Client: The target is a DUF6678 family protein from Sphingomonadaceae.

Target sequence: MVDLNNELEKARRAVRRDYAGSLMSSTKWRETLTILGAMEPTIRRVAVKFVDANAPQQMQLPWLSTPHDFADSLEVGPFPLLSIEWMEIPSLVRFPRPNNVPAEDYIQDVTAIRAALERLGKKLPLENTPTGLKIMGHIAAYNQPTDN

Starting minibinder: MSEEKKEKIAELKKEVEKKKKKYFEIFGSKNVVERFDKIYKEADEDLEEALKDFIYLDETLEERAEKLKQ

Here is the predicted structure of the unmutated complex.
């Protein structure tokens, strides 16, 4: 069964259809995930917006897998690297606990993470946001009017 | 199908159920459970491929579990 090849082809079609260009190659994503996976303290949560999704997916940090163009994850399983519209590493992660115990706050040092990524010596499409550090995979083709 | 192959399939299925319970307790992920369930079914269809998938998943999840202990 080759469901992964079908997922890659679906992602390619979505990118061609909906985005003006790619900012990250598979090589850049692989180098990025390698650095993130080696960070100390451990990066415990990210948000990943997939090209076909309406909302970002909260997940533990994905890891590199086979085939070469894929990452794997606990929450959604394997996915093509091409399908990452963006990934955000939040500076604050809140882990709820049962029985009215207050949530656990976990700080992810996005300044240190950005510095580690910049040591690759490549221009990565990094964006500081009010909530963390965002890595952009693709550029949207059009701006849609938003009067809300 | 040989009796030896039938025994290997049964042994793999037993290990799949054991690890499925282990990793669900650690991670709580429905995706992880589904992957082990797919391997369970695959054992009847292609034992060699099911073994490869089991080894990958078990080693990967053990590594992830070790990182959580930090």
């Amino acid at each position: 069964m080759v469901d992964l090849n079908n997922e890659l082809e679906k992602a390619r079609r979505a990118v061609r259809r909906d985005y003006a260009g790619s900012l990250m190659s598979s090589t850049k994503w692989r180098e990025t995930l390698t650095i993130l996976g080696a960070m100390e303290p451990t990066i415990r949560r990210v948000a990943v917006k997939f090209v076909d999704a309406n909302a970002p997916q909260q997940m533990q940090l994905p890891w590199l897998s086979t085939p070469h163009d894929f990452a794997d994850s606990l929450e959604v399983g394997p996915f093509p690297l091409l399908s990452i519209e963006w990934m955000e590493i939040p500076s604050l992660v809140r882990f709820p606990r049962p029985n009215n115990v207050p949530a656990e706050d976990y700080i992810q040092d996005v300044t240190a993470i950005r510095a580690a990524l910049e040591r690759l010596g490549k221009k990565l499409p990094l964006e500081n946001t009010p909530t963390g550090l965002k890595i952009m995979g693709h550029i949207a083709a059009y701006n849609q009017p938003t009067d809300n | 199908m040989s009796e030896e192959k039938k025994e290997k399939i049964a042994e793999l299925k037993k290990e799949v159920e054991k690890k499925k319970k282990k990793y669900f307790e650690i991670f709580g992920s429905k995706n992880v459970v589904e992957r082990f369930d797919k391997i369970y079914k695959e054992a009847d269809e292609d034992l060699e491929e099911a073994l490869k998938d089991f080894i990958y998943l078990d080693e990967t999840l053990e590594e992830r579990a070790e990182k959580l202990k930090q």

Consultant: All the structures and effects we discuss are computed predictions, untested by experiment.

Client: The first step is Y56->F, in the binder's third helix, where the tyrosine hydrogen-bonds to target W63 and D72. Is binding preserved?

Consultant: No, predicted binding is reduced, and the binder has no reliable placement. Phenylalanine keeps the ring but lacks the hydroxyl, so those hydrogen bonds probably matter. The starting design remains the template, meaning the best design so far.

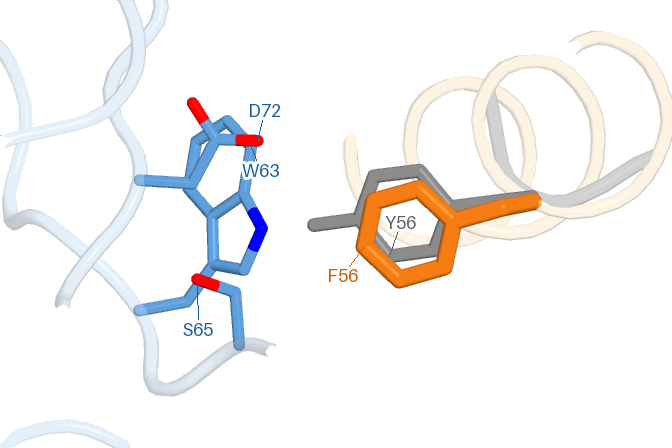
Y56->F overlaid on the template's pose near target W63, S65 and D72, with the old side chain gray, the new one orange and target residues blue. Dashes in these pictures mark polar contacts in a single prediction; a bond that most other predictions lack is treated as absent in the text.

Client: Does Y56->E, replacing the same hydrogen-bonding tyrosine, retain less affinity than the template?

Consultant: Yes, it is predicted to retain less, and its position is uncertain. Glutamate can accept hydrogen bonds, but it is shorter and would bring negative charge near the target's acidic D72.

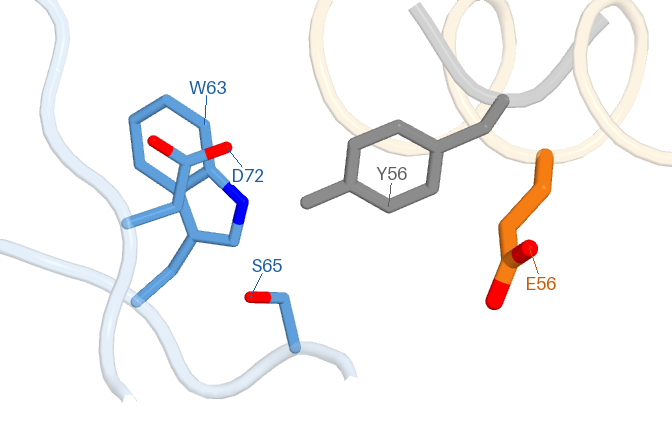
Y56->E with target W63, S65 and D72.

Client: Suppose Y56->V were present at that contact with W63 and D72. Would this be a poorer binder?

Consultant: Yes, a poorer one in the predictions, with no dependable arrangement. Valine's short, nonpolar side chain presumably supplies neither the reach nor the hydrogen bonds.

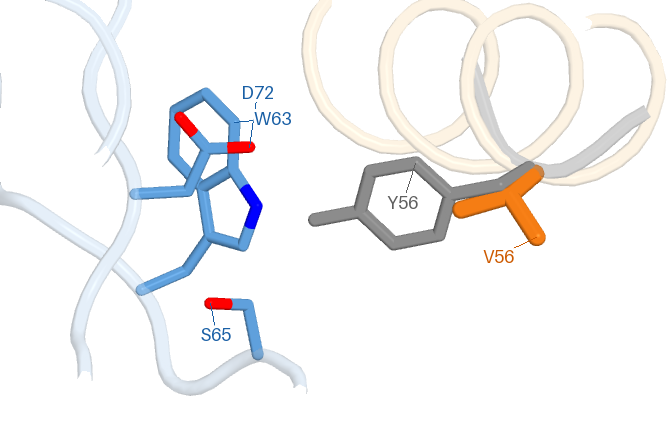
Y56->V overlaid on the template's pose, with target W63, S65 and D72.

Client: Binder R64, also in helix 3, hydrogen-bonds to the backbone of target L61 and rests against W63. Does R64->Q make it bind better?

Consultant: Yes, predicted binding goes up. Glutamine keeps the W63 contact and gives up the L61 bond, which appears dispensable. A shorter, neutral side chain may sit more comfortably here, though the contacts alone don't explain the gain. R64->Q joins the template.

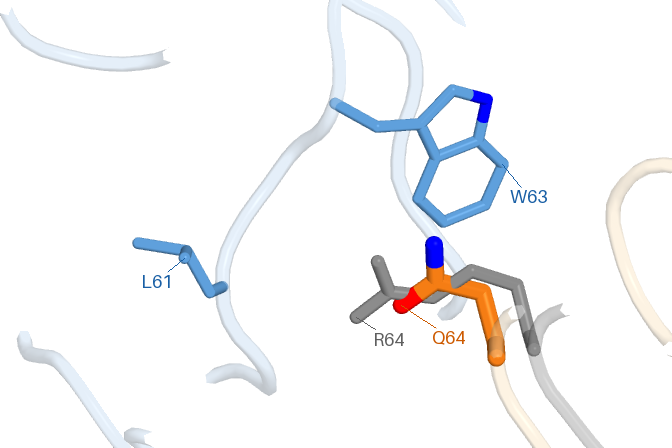
R64->Q with target L61 and W63.

Client: Binder F27, in helix 1, lies against target L74. What happens to binding with F27->Y?

Consultant: It is predicted to go down. Tyrosine still touches L74, so no lost contact accounts for this. Its hydroxyl may be costly to bury beside a hydrophobic leucine. F27 stays.

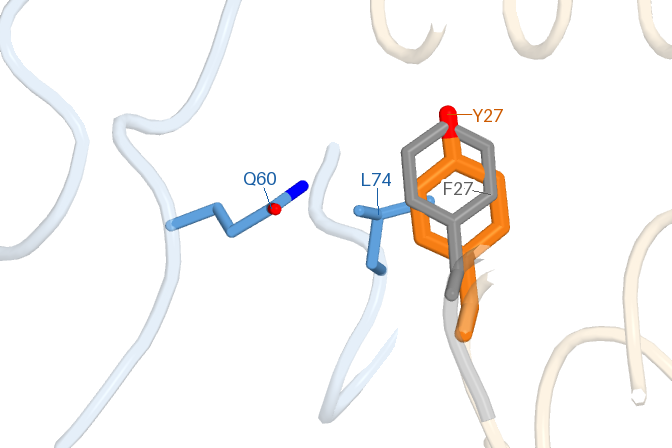
F27->Y with target Q60 and L74.

Client: In helix 2, binder R35 forms a salt bridge with target D72. Is binding preserved in the R35->S variant?

Consultant: No, predicted binding is sharply reduced, and no convincing complex emerges. Serine is polar but short and uncharged, so losing the charge pair is the likely cause.

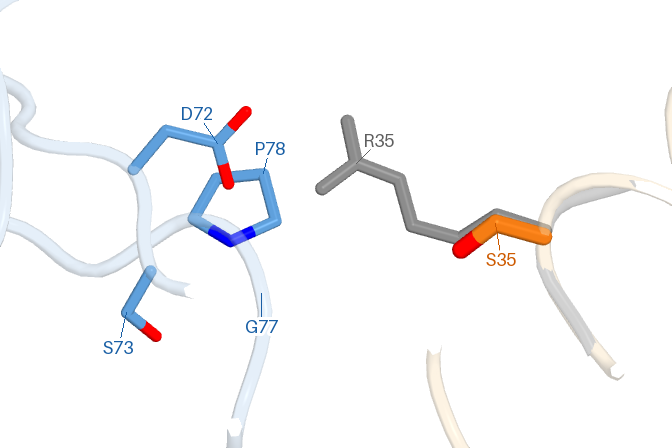
R35->S overlaid on the template's pose, with target D72, S73, G77 and P78.

Client: The template's Q64 leans on target W63. Does Q64->M retain less affinity?

Consultant: Yes, modelled affinity is lower, and the binder's placement is doubtful. Methionine has similar length and often suits aromatic neighbors, but lacks the amide. That suggests a polar tip is useful, although no hydrogen bond from Q64 shows why.

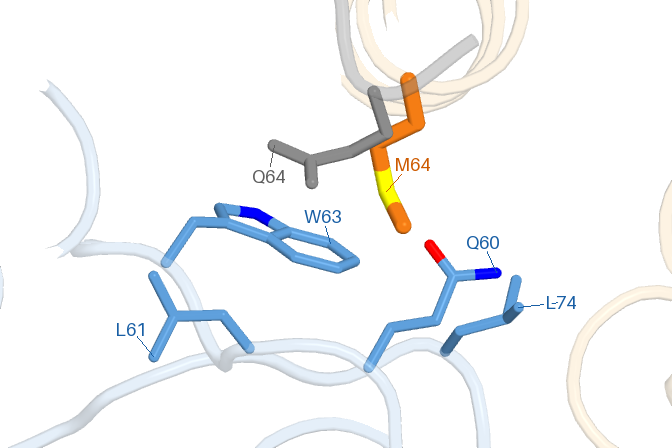
Q64->M with target Q60, L61, W63 and L74.

Client: Suppose the tyrosine bonded to target W63 and D72 underwent Y56->M. Would the binder be poorer?

Consultant: Yes, it is predicted to be much poorer, without a settled position. Flexible hydrophobic bulk seems no substitute for a rigid ring that presents a hydroxyl.

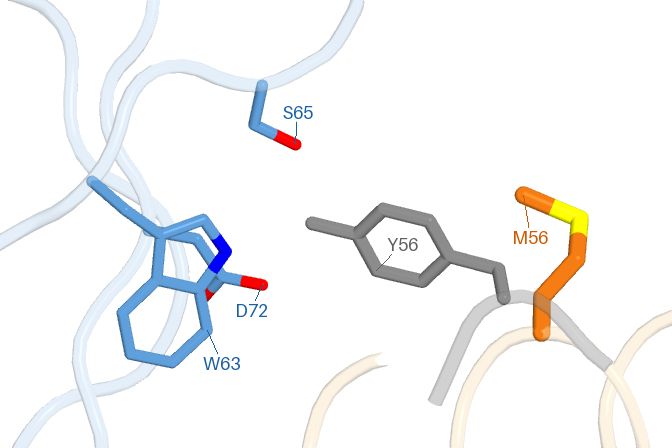
Y56->M with target W63, S65 and D72.

Client: Does Q64->N, at the binder's contact with target W63, improve binding?

Consultant: No, it binds far worse in the predictions, and the docking is unreliable. Asparagine keeps the amide but is a carbon shorter and less favorable in helices. Taken with methionine, this suggests the site needs both reach and polarity.

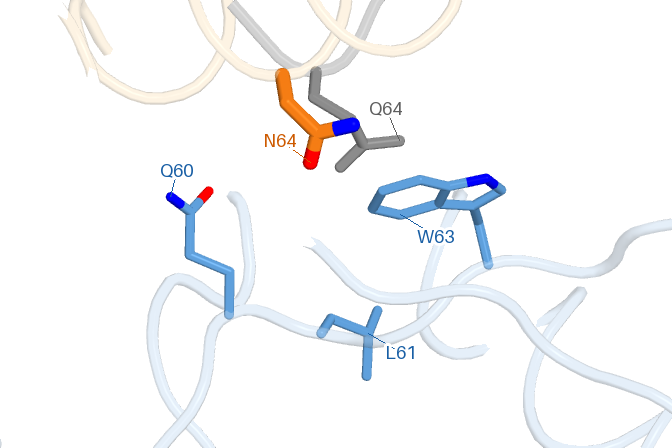
Q64->N with target Q60, L61 and W63.

Client: What happens with R35->A, at the salt bridge to target D72?

Consultant: Predicted binding falls steeply, leaving no trustworthy arrangement. Alanine suits a helix well, so the missing charged side chain is a likelier explanation than a disrupted helix.

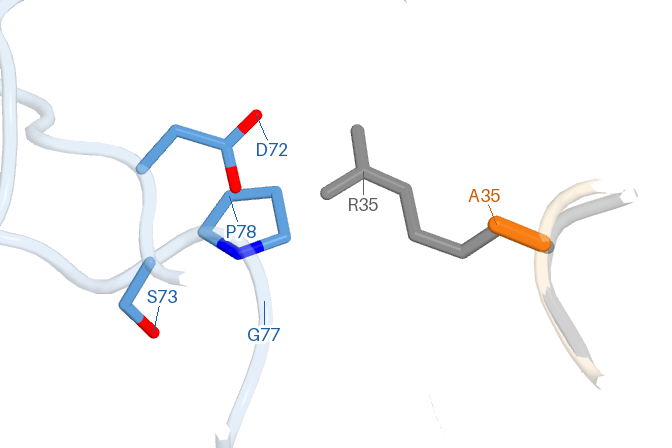
R35->A overlaid on the template's pose, with target D72, S73, G77 and P78.

Client: Binder K67, late in helix 3, hydrogen-bonds to the backbone of target G37, while its own backbone bonds to target T42. Is binding preserved with K67->F?

Consultant: No, computed binding is greatly reduced, and the binder cannot be placed with confidence. A phenyl ring cannot donate a hydrogen bond to G37, and its bulk might also disturb the T42 contact.

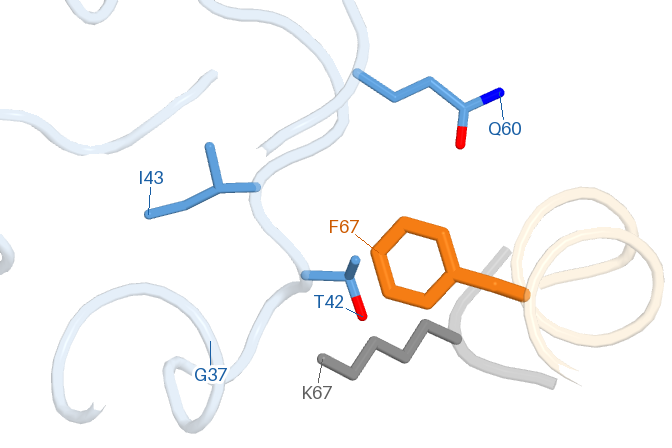
K67->F with target G37, T42, I43 and Q60.

Client: Does Y56->K, replacing the partner of target W63 and D72, retain less affinity than the template?

Consultant: Yes, less is predicted. Lysine could in principle pair with D72, yet it makes no consistent target contact. Elsewhere, binder R35 gains a hydrogen bond to the backbone of target S73, while binder N31 loses contact with target E75. Positive charge apparently cannot replace tyrosine's geometry.

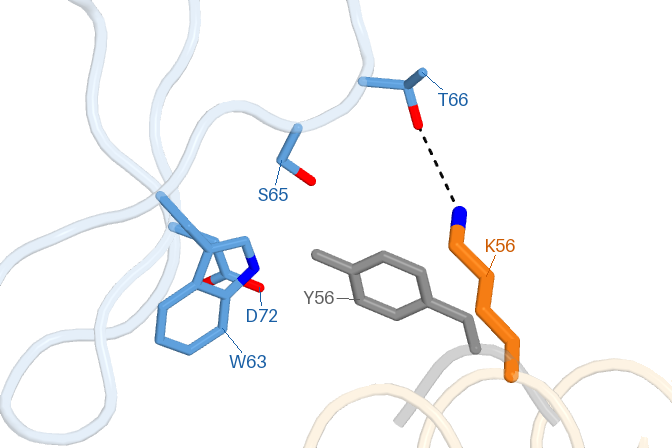
Y56->K with target W63, S65, T66 and D72.

Client: Suppose K67->Q were present, where the lysine links to target G37 and T42. Would the binder be poorer?

Consultant: Yes, poorer by prediction, with an uncertain placement. Glutamine can donate hydrogen bonds, which may be why it suffers less than phenylalanine, but it lacks lysine's reach and charge. K67 stays.

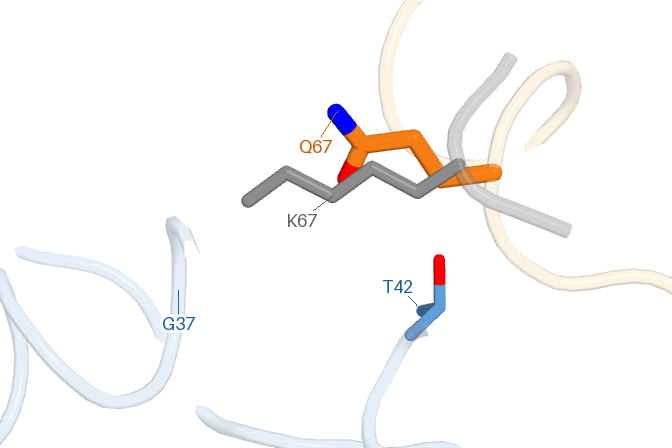
K67->Q with target G37 and T42.

Client: Does R35->M, replacing the arginine paired with target D72, make it bind better?

Consultant: No, modelled binding is far worse, and no clear complex forms. Methionine offers much of arginine's length without its charged end. Together with serine and alanine, it points to the salt bridge as the feature that matters.

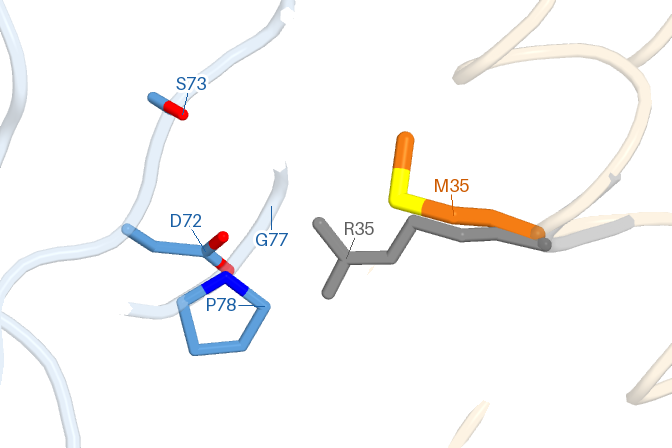
R35->M overlaid on the template's pose, with target D72, S73, G77 and P78.

Client: Binder S29, in the loop between helices 1 and 2, hydrogen-bonds to the backbone of target L74. What happens with S29->V?

Consultant: Binding is predicted to go up. Valine gives up that bond and only grazes target L74 and E75, so the contacts don't readily explain the gain. Its branched side chain may help steady the loop. The template now carries S29->V/R64->Q.

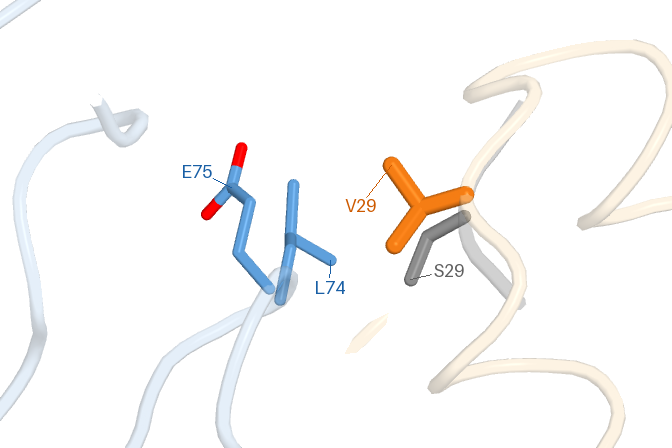
S29->V with target L74 and E75.

Client: Binder E42, in helix 2, has no persistent contact with the target. Is binding preserved with E42->F?

Consultant: No, predicted binding drops severely, and the placement becomes unreliable. There is no direct contact to lose, so the cause is unclear. Swapping a charge for a large hydrophobic ring might unsettle the binder or favor competing orientations. E42 stays.

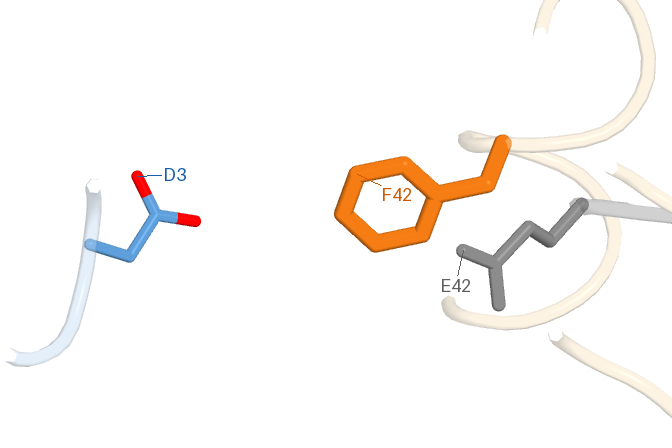
E42->F overlaid on the template's pose, with target D3.

Client: Binder T60, in helix 3, sits against target W63. Does T60->A retain less affinity than the template?

Consultant: No, it is predicted to hold more. Alanine still touches W63. It favors helices more than branched threonine does, and its small methyl group may let the tryptophan settle closer. T60->A is carried forward.

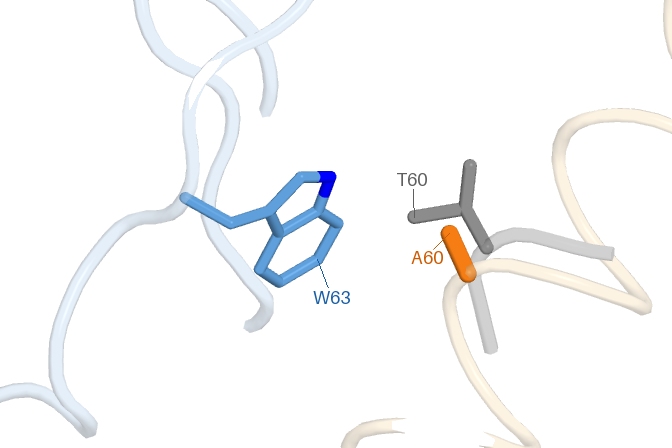
T60->A with target W63.

Client: Which design is best overall?

Consultant: The one with S29->V/T60->A/R64->Q, which has a confidently modelled interface and far better predicted binding than the start.

Final sequence: MSEEKKEKIAELKKEVEKKKKKYFEIFGVKNVVERFDKIYKEADEDLEEALKDFIYLDEALEEQAEKLKQ

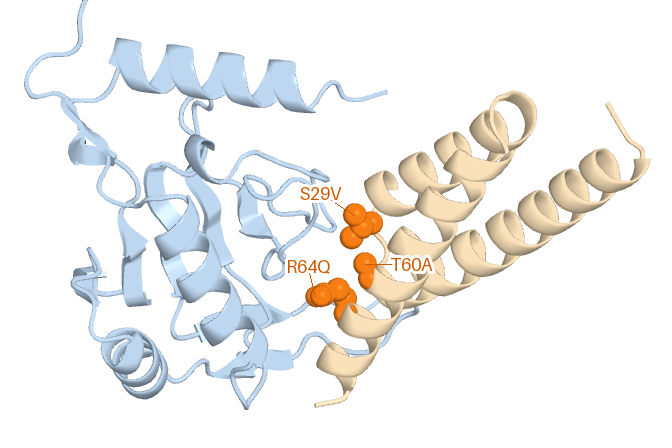
The final complex, with the target pale blue, the binder pale orange and the side chains that differ from the start as orange spheres.

Client: What does this target want from a binder?

Consultant: The predictions favor a binder that meets a site made mostly of loops with a few precise polar contacts and close packing around them. Target D72 takes a salt bridge from binder R35 and a hydrogen bond from binder Y56, which also bonds to target W63 and lies against S65. Keep that long positive side chain and that hydroxyl-bearing ring.

Beside target W63, the predictions favor small alanine at binder position 60 and glutamine at 64, long enough to reach and polar at the tip. Binder K67 links helix 3 to target G37 and T42, and does better than either glutamine or phenylalanine.

At target L74, the preference is for the plain hydrophobic ring of binder F27. Nearby in the final design, binder V29 and N31 rest against target E75, and N31 hydrogen-bonds to the L74 backbone.

The predictions argue against neutralizing binder R35, replacing Y56 or K67, adding a hydroxyl at 27, putting methionine or asparagine at 64, or placing phenylalanine at 42. Not every hydrogen bond needs saving, though: those of the original S29 and R64 are both lost in steps that improve predicted binding.